Q: The target is a bacterial nucleotidyltransferase domain protein: MTSQPRIPIDHAALAALCRRWHIAELSLFGSVLRDDFGPDSDVDVLIRFEPGRTPGWEIVDLGDELSALFGGRRVDIVNPRYLDKRLRERVLGSAVVQYEGSHAA
The starting nanobody, numbered sequentially along its chain: QVQLVESVGGLVQPGDSLRLSCAASGPTISNYIFAWFRQVPGKEREFVSHISLKGFGNYADSVEGRFTISRDSAKRTVYLQMNTLAPEDTAAYYCAAVDQSRDPTRPREERESWGQGTLVTVSS

Folding the sequences together gives this model.
């Protein structure tokens, strides 16, 4: 219950975006899942891409698209592959999945 | 608008390490996504790494496991630690930044800043 996102999410639009960007799994973590989420809070997004599909600088464009989907809020994108082990365990333990692709590899 | 100045690069041998720094002057660096790019003459500029708003790195496949991006907010500096360098890493390295505190509907190129680049040479 308290893990529900504090923003409205259009899951159909999110799924279409994730398919276009070759995203295997997208989760929310951080303050967007908590009661201290405020009007100026960023939306923290954990993204695992399909193998060989991780974007380079285009990650900024993905962030802009997600921002538009999340009411114009600033979005911070994190790839769990590159988190150090201790932080990865904490982040994954609190993250709530919003999209998971049928072709997750 | 942030101004970016890369450290002096260098000439190194295969297997060596080198650490580049990028000094940022201007707004608080926590509002910016920073990146490193590289360019070999005659080729397009290649993405190397970026660091997220909260300090998490992401890497091109060609450098994963060898390069590490990091930042020090107190020193207003972004780093690229380059380990196990090979001749294929020879390039001009550029620091870049995108202002994420502004309207994201504006084109990315209106929000980005670039350093002038620094040459890293790994002898063959």
């Amino acid at each position: 219950m308290t893990s529900q996102p504090r923003i409205p999410i259009d899951h159909a639009a999110l799924a279409a975006l994730c398919r276009r960007w070759h995203i295997a799994e997208l989760s929310l973590f951080g303050s967007v899942l908590r009661d201290d989420f405020g009007p100026d809070s960023d939306v923290d997004v954990l993204i695992r891409f399909e193998p060989g599909r991780t974007p380079g600088w285009e990650i900024v464009d993905l962030g802009d698209e997600l921002s538009a989907l999340f009411g114009g809020r600033r979005v911070d994108i994190v790839n769990p592959r590159y988190l150090d082990k201790r932080l990865r365990e904490r982040v994954l333990g609190s993250a709530v999945v919003q999209y998971e692709g049928s072709h997750a590899a | 608008q942030v101004q970016l100045v890369e450290s002096v690069g260098g000439l190194v041998q295969p297997g060596d390490s080198l650490r580049l720094s990028c000094a940022a002057s201007g707004p608080t660096i926590s509002n910016y996504i920073f990146a490193w790019f590289r360019q070999v003459p005659g080729k397009e500029r290649e993405f190397v790494s970026h660091i997220s708003l909260k300090g998490f790195g992401n890497y091109a496949d060609s450098v994963e496991g060898r390069f590490t991006i990091s930042r020090d907010s107190a020193k207003r500096t972004v780093y690229l630690q380059m380990n196990t360098l090979a001749p294929e890493d020879t390039a001009a390295y550029y620091c870049a930044a995108v202002d994420q505190s502004r309207d994201p509907t504006r084109p990315r190129e209106e929000r980005e800043s670039w350093g002038q680049g620094t040459l890293v040479t790994v002898s063959s």

A: Every structure and outcome here is computed, not measured.

Q: Binder H50 rests against target W57 and I59, and V98 against target W57 and V60. True or false: H50Y with V98I would cost some binding.

A: True, predicted binding drops. Both keep their partners, so contacts don't explain the loss.

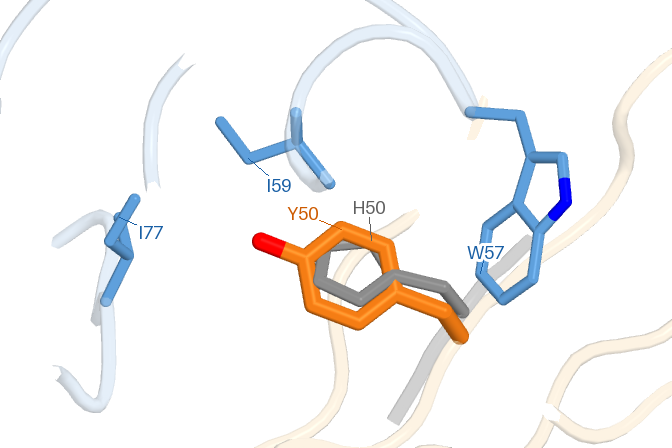
H50Y near target W57, I59 and I77, with the old side chain gray, the new orange and target residues blue. Dashes in these pictures mark polar contacts in a single prediction; the discussion ignores those that don't recur across predictions.

Q: Binder N31 hydrogen-bonds to target R74, while K54 salt-bridges target D42 and D44 and bonds to D76 through its backbone. Does N31R with K54P improve or spoil binding?

A: It spoils it in the model. R31 only grazes R74, a like charge. Proline has neither lysine's charge nor a backbone NH, which probably explains why the bridges and backbone bond vanish.

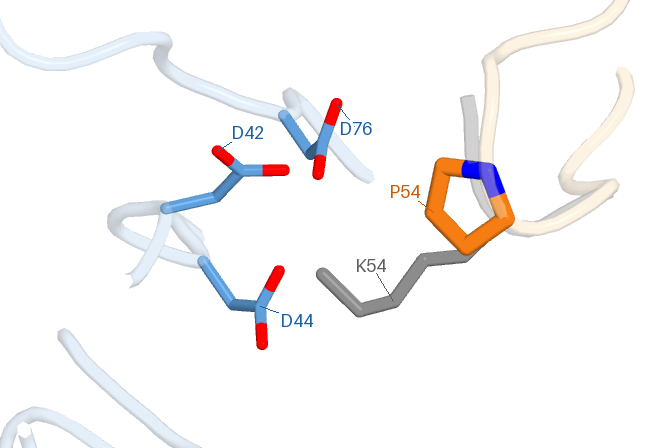
K54P near target D42, D44 and D76.

Q: Would dropping K54H with R111K mean missing a better binder? K54 bridges those aspartates, and binder R111 bridges target D64.

A: No, predicted binding declines. K111 keeps its bridge. H54 hydrogen-bonds to target D76 but forms no salt bridges, suggesting this acidic patch prefers a full positive charge.

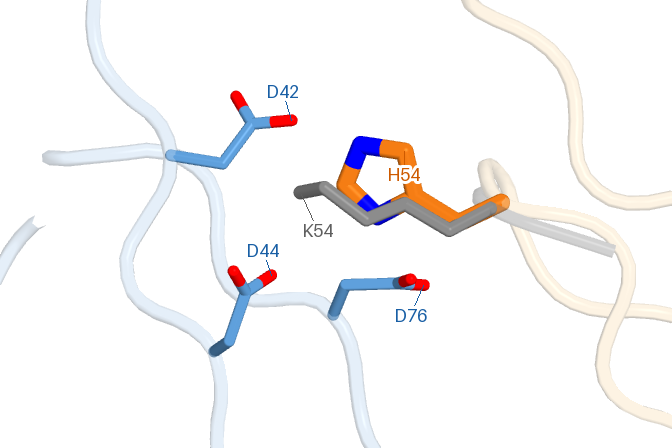
K54H near target D42, D44 and D76.

Q: Binder F56 covers target V78, L83 and L87; R108 lies against target W57 and V60 and bridges D61. True or false: F56L with R108F costs binding.

A: True, the predicted loss is large. L56 reaches only V78, and F108 keeps the nonpolar contacts without the bridge. Either loss could matter.

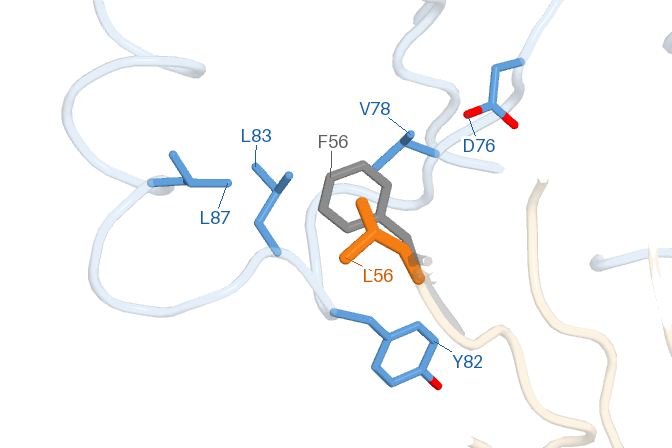
F56L near target V78, L83 and L87.

Q: Binder S52 hydrogen-bonds to target D76, and P104 touches target D64 and S67. How does S52N with P104Q fare?

A: Predicted binding improves, making this the working design. N52 bonds to the backbone of target I77, while Q104 has no steady partner. Binder K54 now bridges target D76, and binder R102 bridges target D42. These rearrangements may help, but neither swap is tested alone.

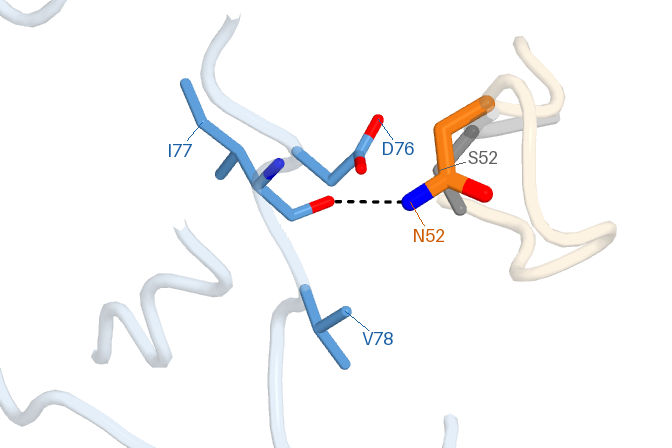
S52N near target D76, I77 and V78.

Q: Can I skip N31D with N52V? Binder N31 bonds to target R74, and N52 to the I77 backbone.

A: Yes, predicted binding declines. D31 gains a bridge to R74, but valine's side chain cannot hydrogen-bond, and the new bridges from K54 and R102 disappear. Those losses may outweigh the gain.

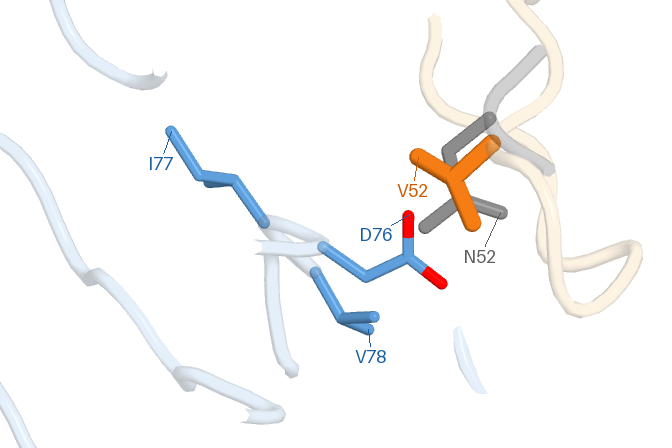
N52V near target D76, I77 and V78.

Q: Binder L53 and R102 both touch target R74; R102 also bridges D42 and bonds to the D40 backbone. True or false: L53F with R102L costs binding.

A: True, by prediction. F53 spreads onto target D42 and D76, but L102 loses steady contact. Leucine probably suits that acidic loop poorly.

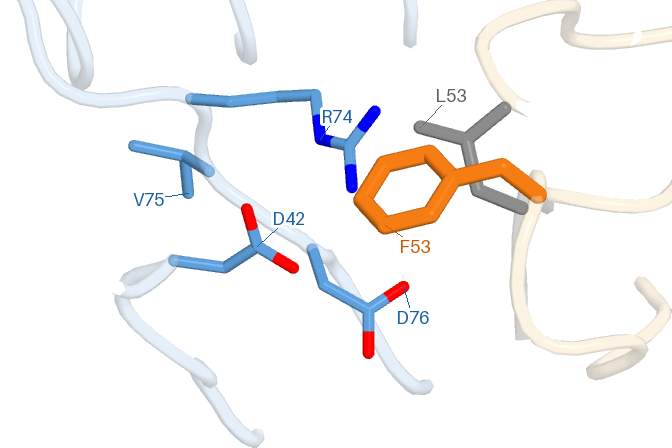
L53F near target D42, R74 and D76.

Q: What about R102K with E112K? R102 holds that loop, and binder E112 just brushes target W57.

A: Modelled binding falls sharply. K102 keeps arginine's contacts and K112 rests against W57, so the contacts offer no clear explanation.

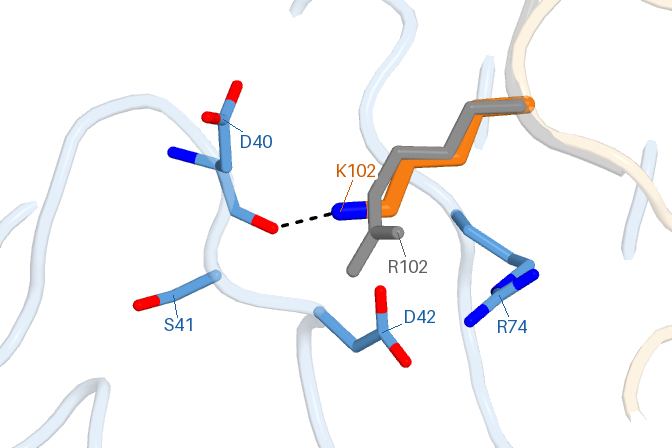
R102K near target D40, D42 and R74.

Q: Binder F56 covers its nonpolar patch, and N58 touches target Y82. Would omitting F56R with N58L overlook an improvement?

A: No, predicted binding weakens. L58 touches target T54 and Y82. R56 bridges target D76 but leaves L83 and L87, which probably favor an aromatic ring.

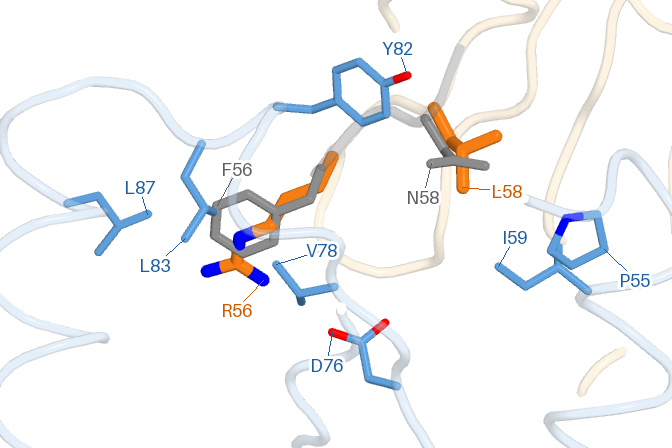
N58L and F56R near target D76, V78, Y82, L83 and L87.

Q: True or false: N58G alone, removing that side chain beside target Y82, costs binding.

A: False; it gains predicted binding and joins the working design. G58 hardly meets Y82, but binder D61 now bridges target R81, and binder K54 bridges target D42. Glycine's small size or flexibility may let the surfaces settle together.

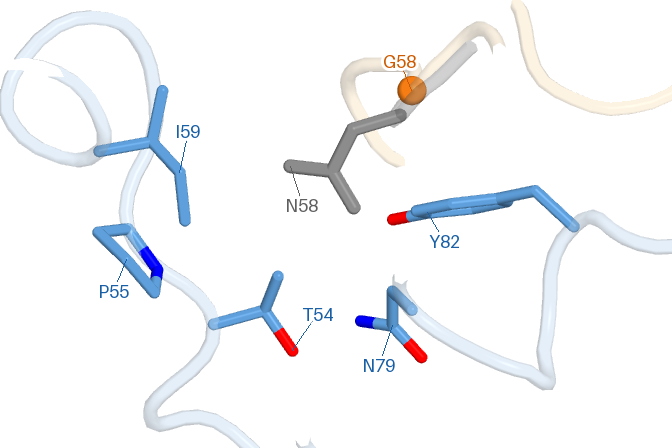
N58G near target T54, N79 and Y82.

Q: Binder F56 still contacts target V78, L83 and L87. Does F56Y help or hurt?

A: Neither, in the model, so phenylalanine stays. Tyrosine keeps the same partners, suggesting the ring is what matters.

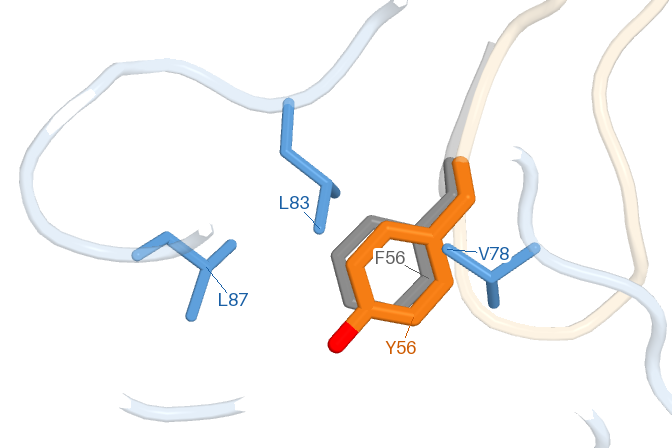
F56Y near target V78, L83 and L87.

Q: Binder A35 touches target W57; Y59 lies against target Y82 and bonds to it through the backbone. Is A35M with Y59I worth keeping?

A: No, predicted binding falls steeply. I59 in the binder nearly loses Y82. M35 touches W57, but that tryptophan leaves binder I33, F47 and H50 for A96, E112 and W114, as though pushed from its pocket.

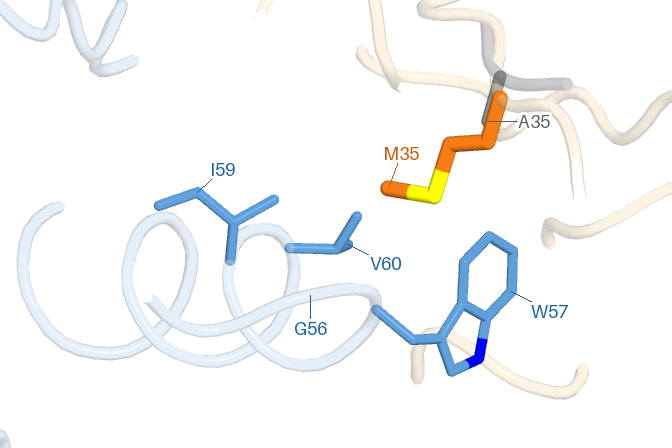
A35M near target W57, I59 and V60.

Q: Binder A35 and H50 both line that pocket, with H50 also touching target I59. True or false: A35W with H50F costs binding.

A: True, heavily so in the model. W35 reaches target W57, I59 and V60, yet binder I33, F47 and F50 all lose W57. Crowding seems likely.

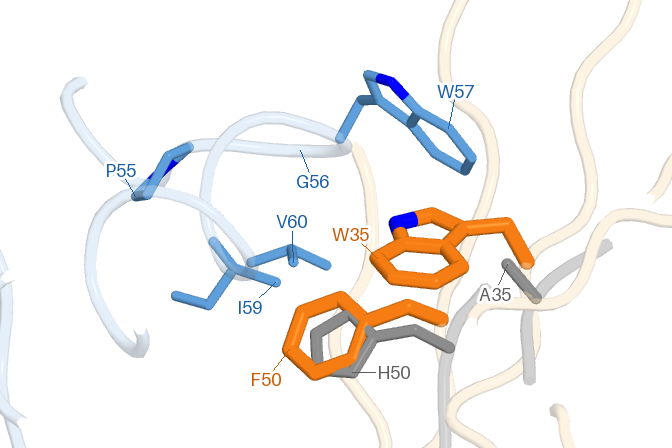
A35W and H50F near target W57, I59 and V60.

Q: Binder N52 bonds to target I77's backbone, and A96 grazes target W57. Does N52D with A96S improve or spoil binding?

A: It spoils predicted binding badly. D52 loses the bond and brings negative charge near target D76. S96 hydrogen-bonds to W57, which leaves binder F47 and H50. Either swap could be responsible.

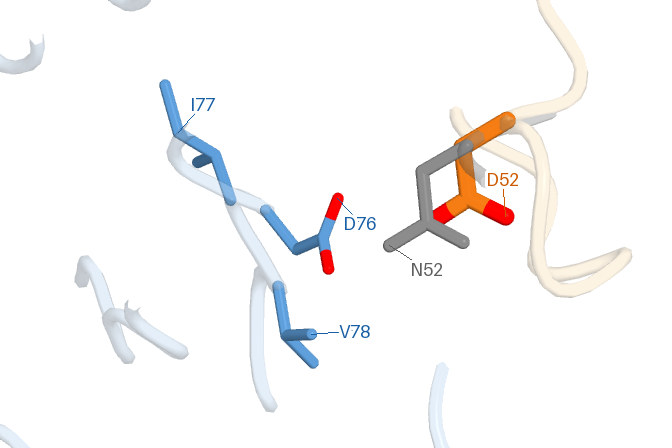
N52D near target D76, I77 and V78.

Q: Would I miss anything by dropping A35Y alone, at the alanine beside target W57?

A: No, predicted binding is far weaker. Y35 touches target W57, I59 and V60, but W57 again leaves binder I33, F47 and H50. This single swap suggests that alanine's value is the room it leaves.

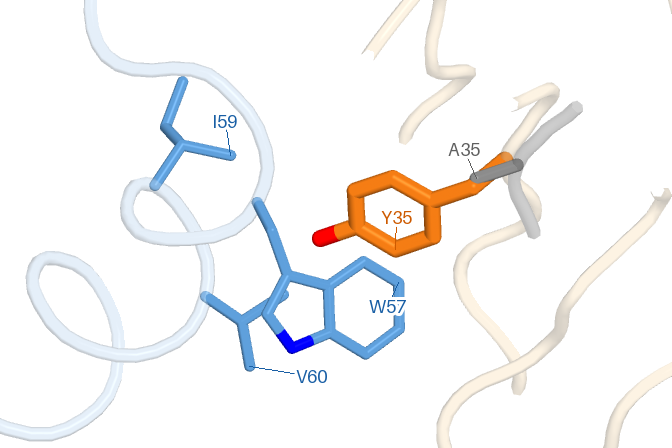
A35Y near target W57, I59 and V60.

Q: Neither binder I29 nor D103 steadily touches the target. True or false: I29F with D103H costs binding.

A: False; predicted binding rises, and both enter the working design. Neither new residue makes steady contact, so the gain is unexplained. An effect on loop shape or charge is possible.

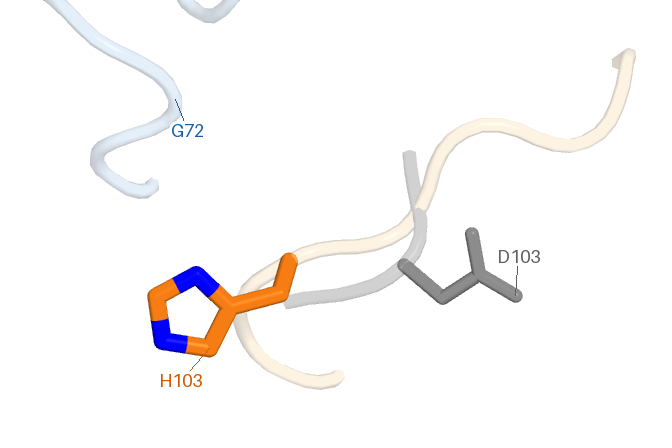
D103H near target G72.

Q: Binder N52 holds target I77's backbone, and R111 bridges target D64. What does N52Y with R111N do?

A: It greatly weakens predicted binding. Y52 bonds to target I59's backbone instead, binder K54 loses its bridge to target D76, and N111 loses steady contact. Bulk at 52 and lost charge at 111 are both plausible causes.

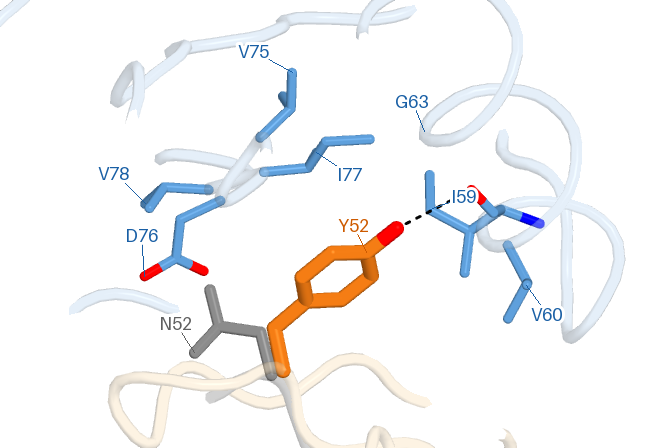
N52Y near target I59, D76 and I77.

Q: Should I drop F56Y in this background, where binder F56 covers target V78, L83 and L87?

A: You can; predicted binding is about the same, so F56 stays. Y56 keeps V78 and L83 but not L87, apparently at little cost.

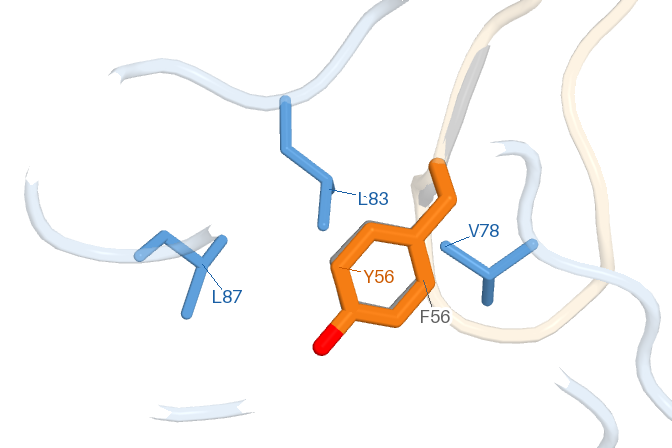
F56Y near target V78, L83 and L87.

Q: Which design comes out best?

A: The one carrying I29F, S52N, N58G, D103H and P104Q, predicted to bind far better than the start: QVQLVESVGGLVQPGDSLRLSCAASGPTFSNYIFAWFRQVPGKEREFVSHINLKGFGGYADSVEGRFTISRDSAKRTVYLQMNTLAPEDTAAYYCAAVDQSRHQTRPREERESWGQGTLVTVSS

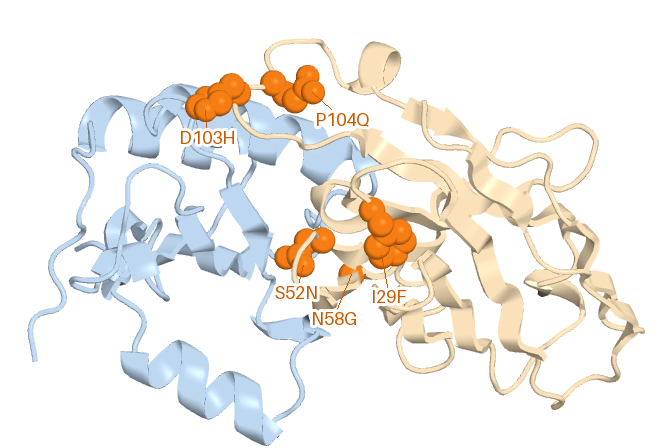
The final complex, target pale blue and binder pale orange, with changed side chains as orange spheres.

Q: What does this target want from a binder?

A: The predictions favor a pocket for target W57, lined by binder I33, F37, F47, H50 and V98, with a small alanine at 35. They favor an aromatic ring at binder 56 over target V78 and L83, and binder Y59 against target Y82, with glycine at 58.

Around these, the favored design matches charges: binder K54 and R102 face the target's D42, D44 and D76 patch, binder R108 and R111 meet target D61 and D64, and binder D61 and E64 meet target R81. Binder N52 offers a compact hydrogen-bonding group to the target backbone.

Above all, the predictions argue against bulk at 35. They also discourage removing those positive charges, losing the ring at 56, or putting nonpolar, acidic or large residues at 52, though that evidence comes from paired swaps.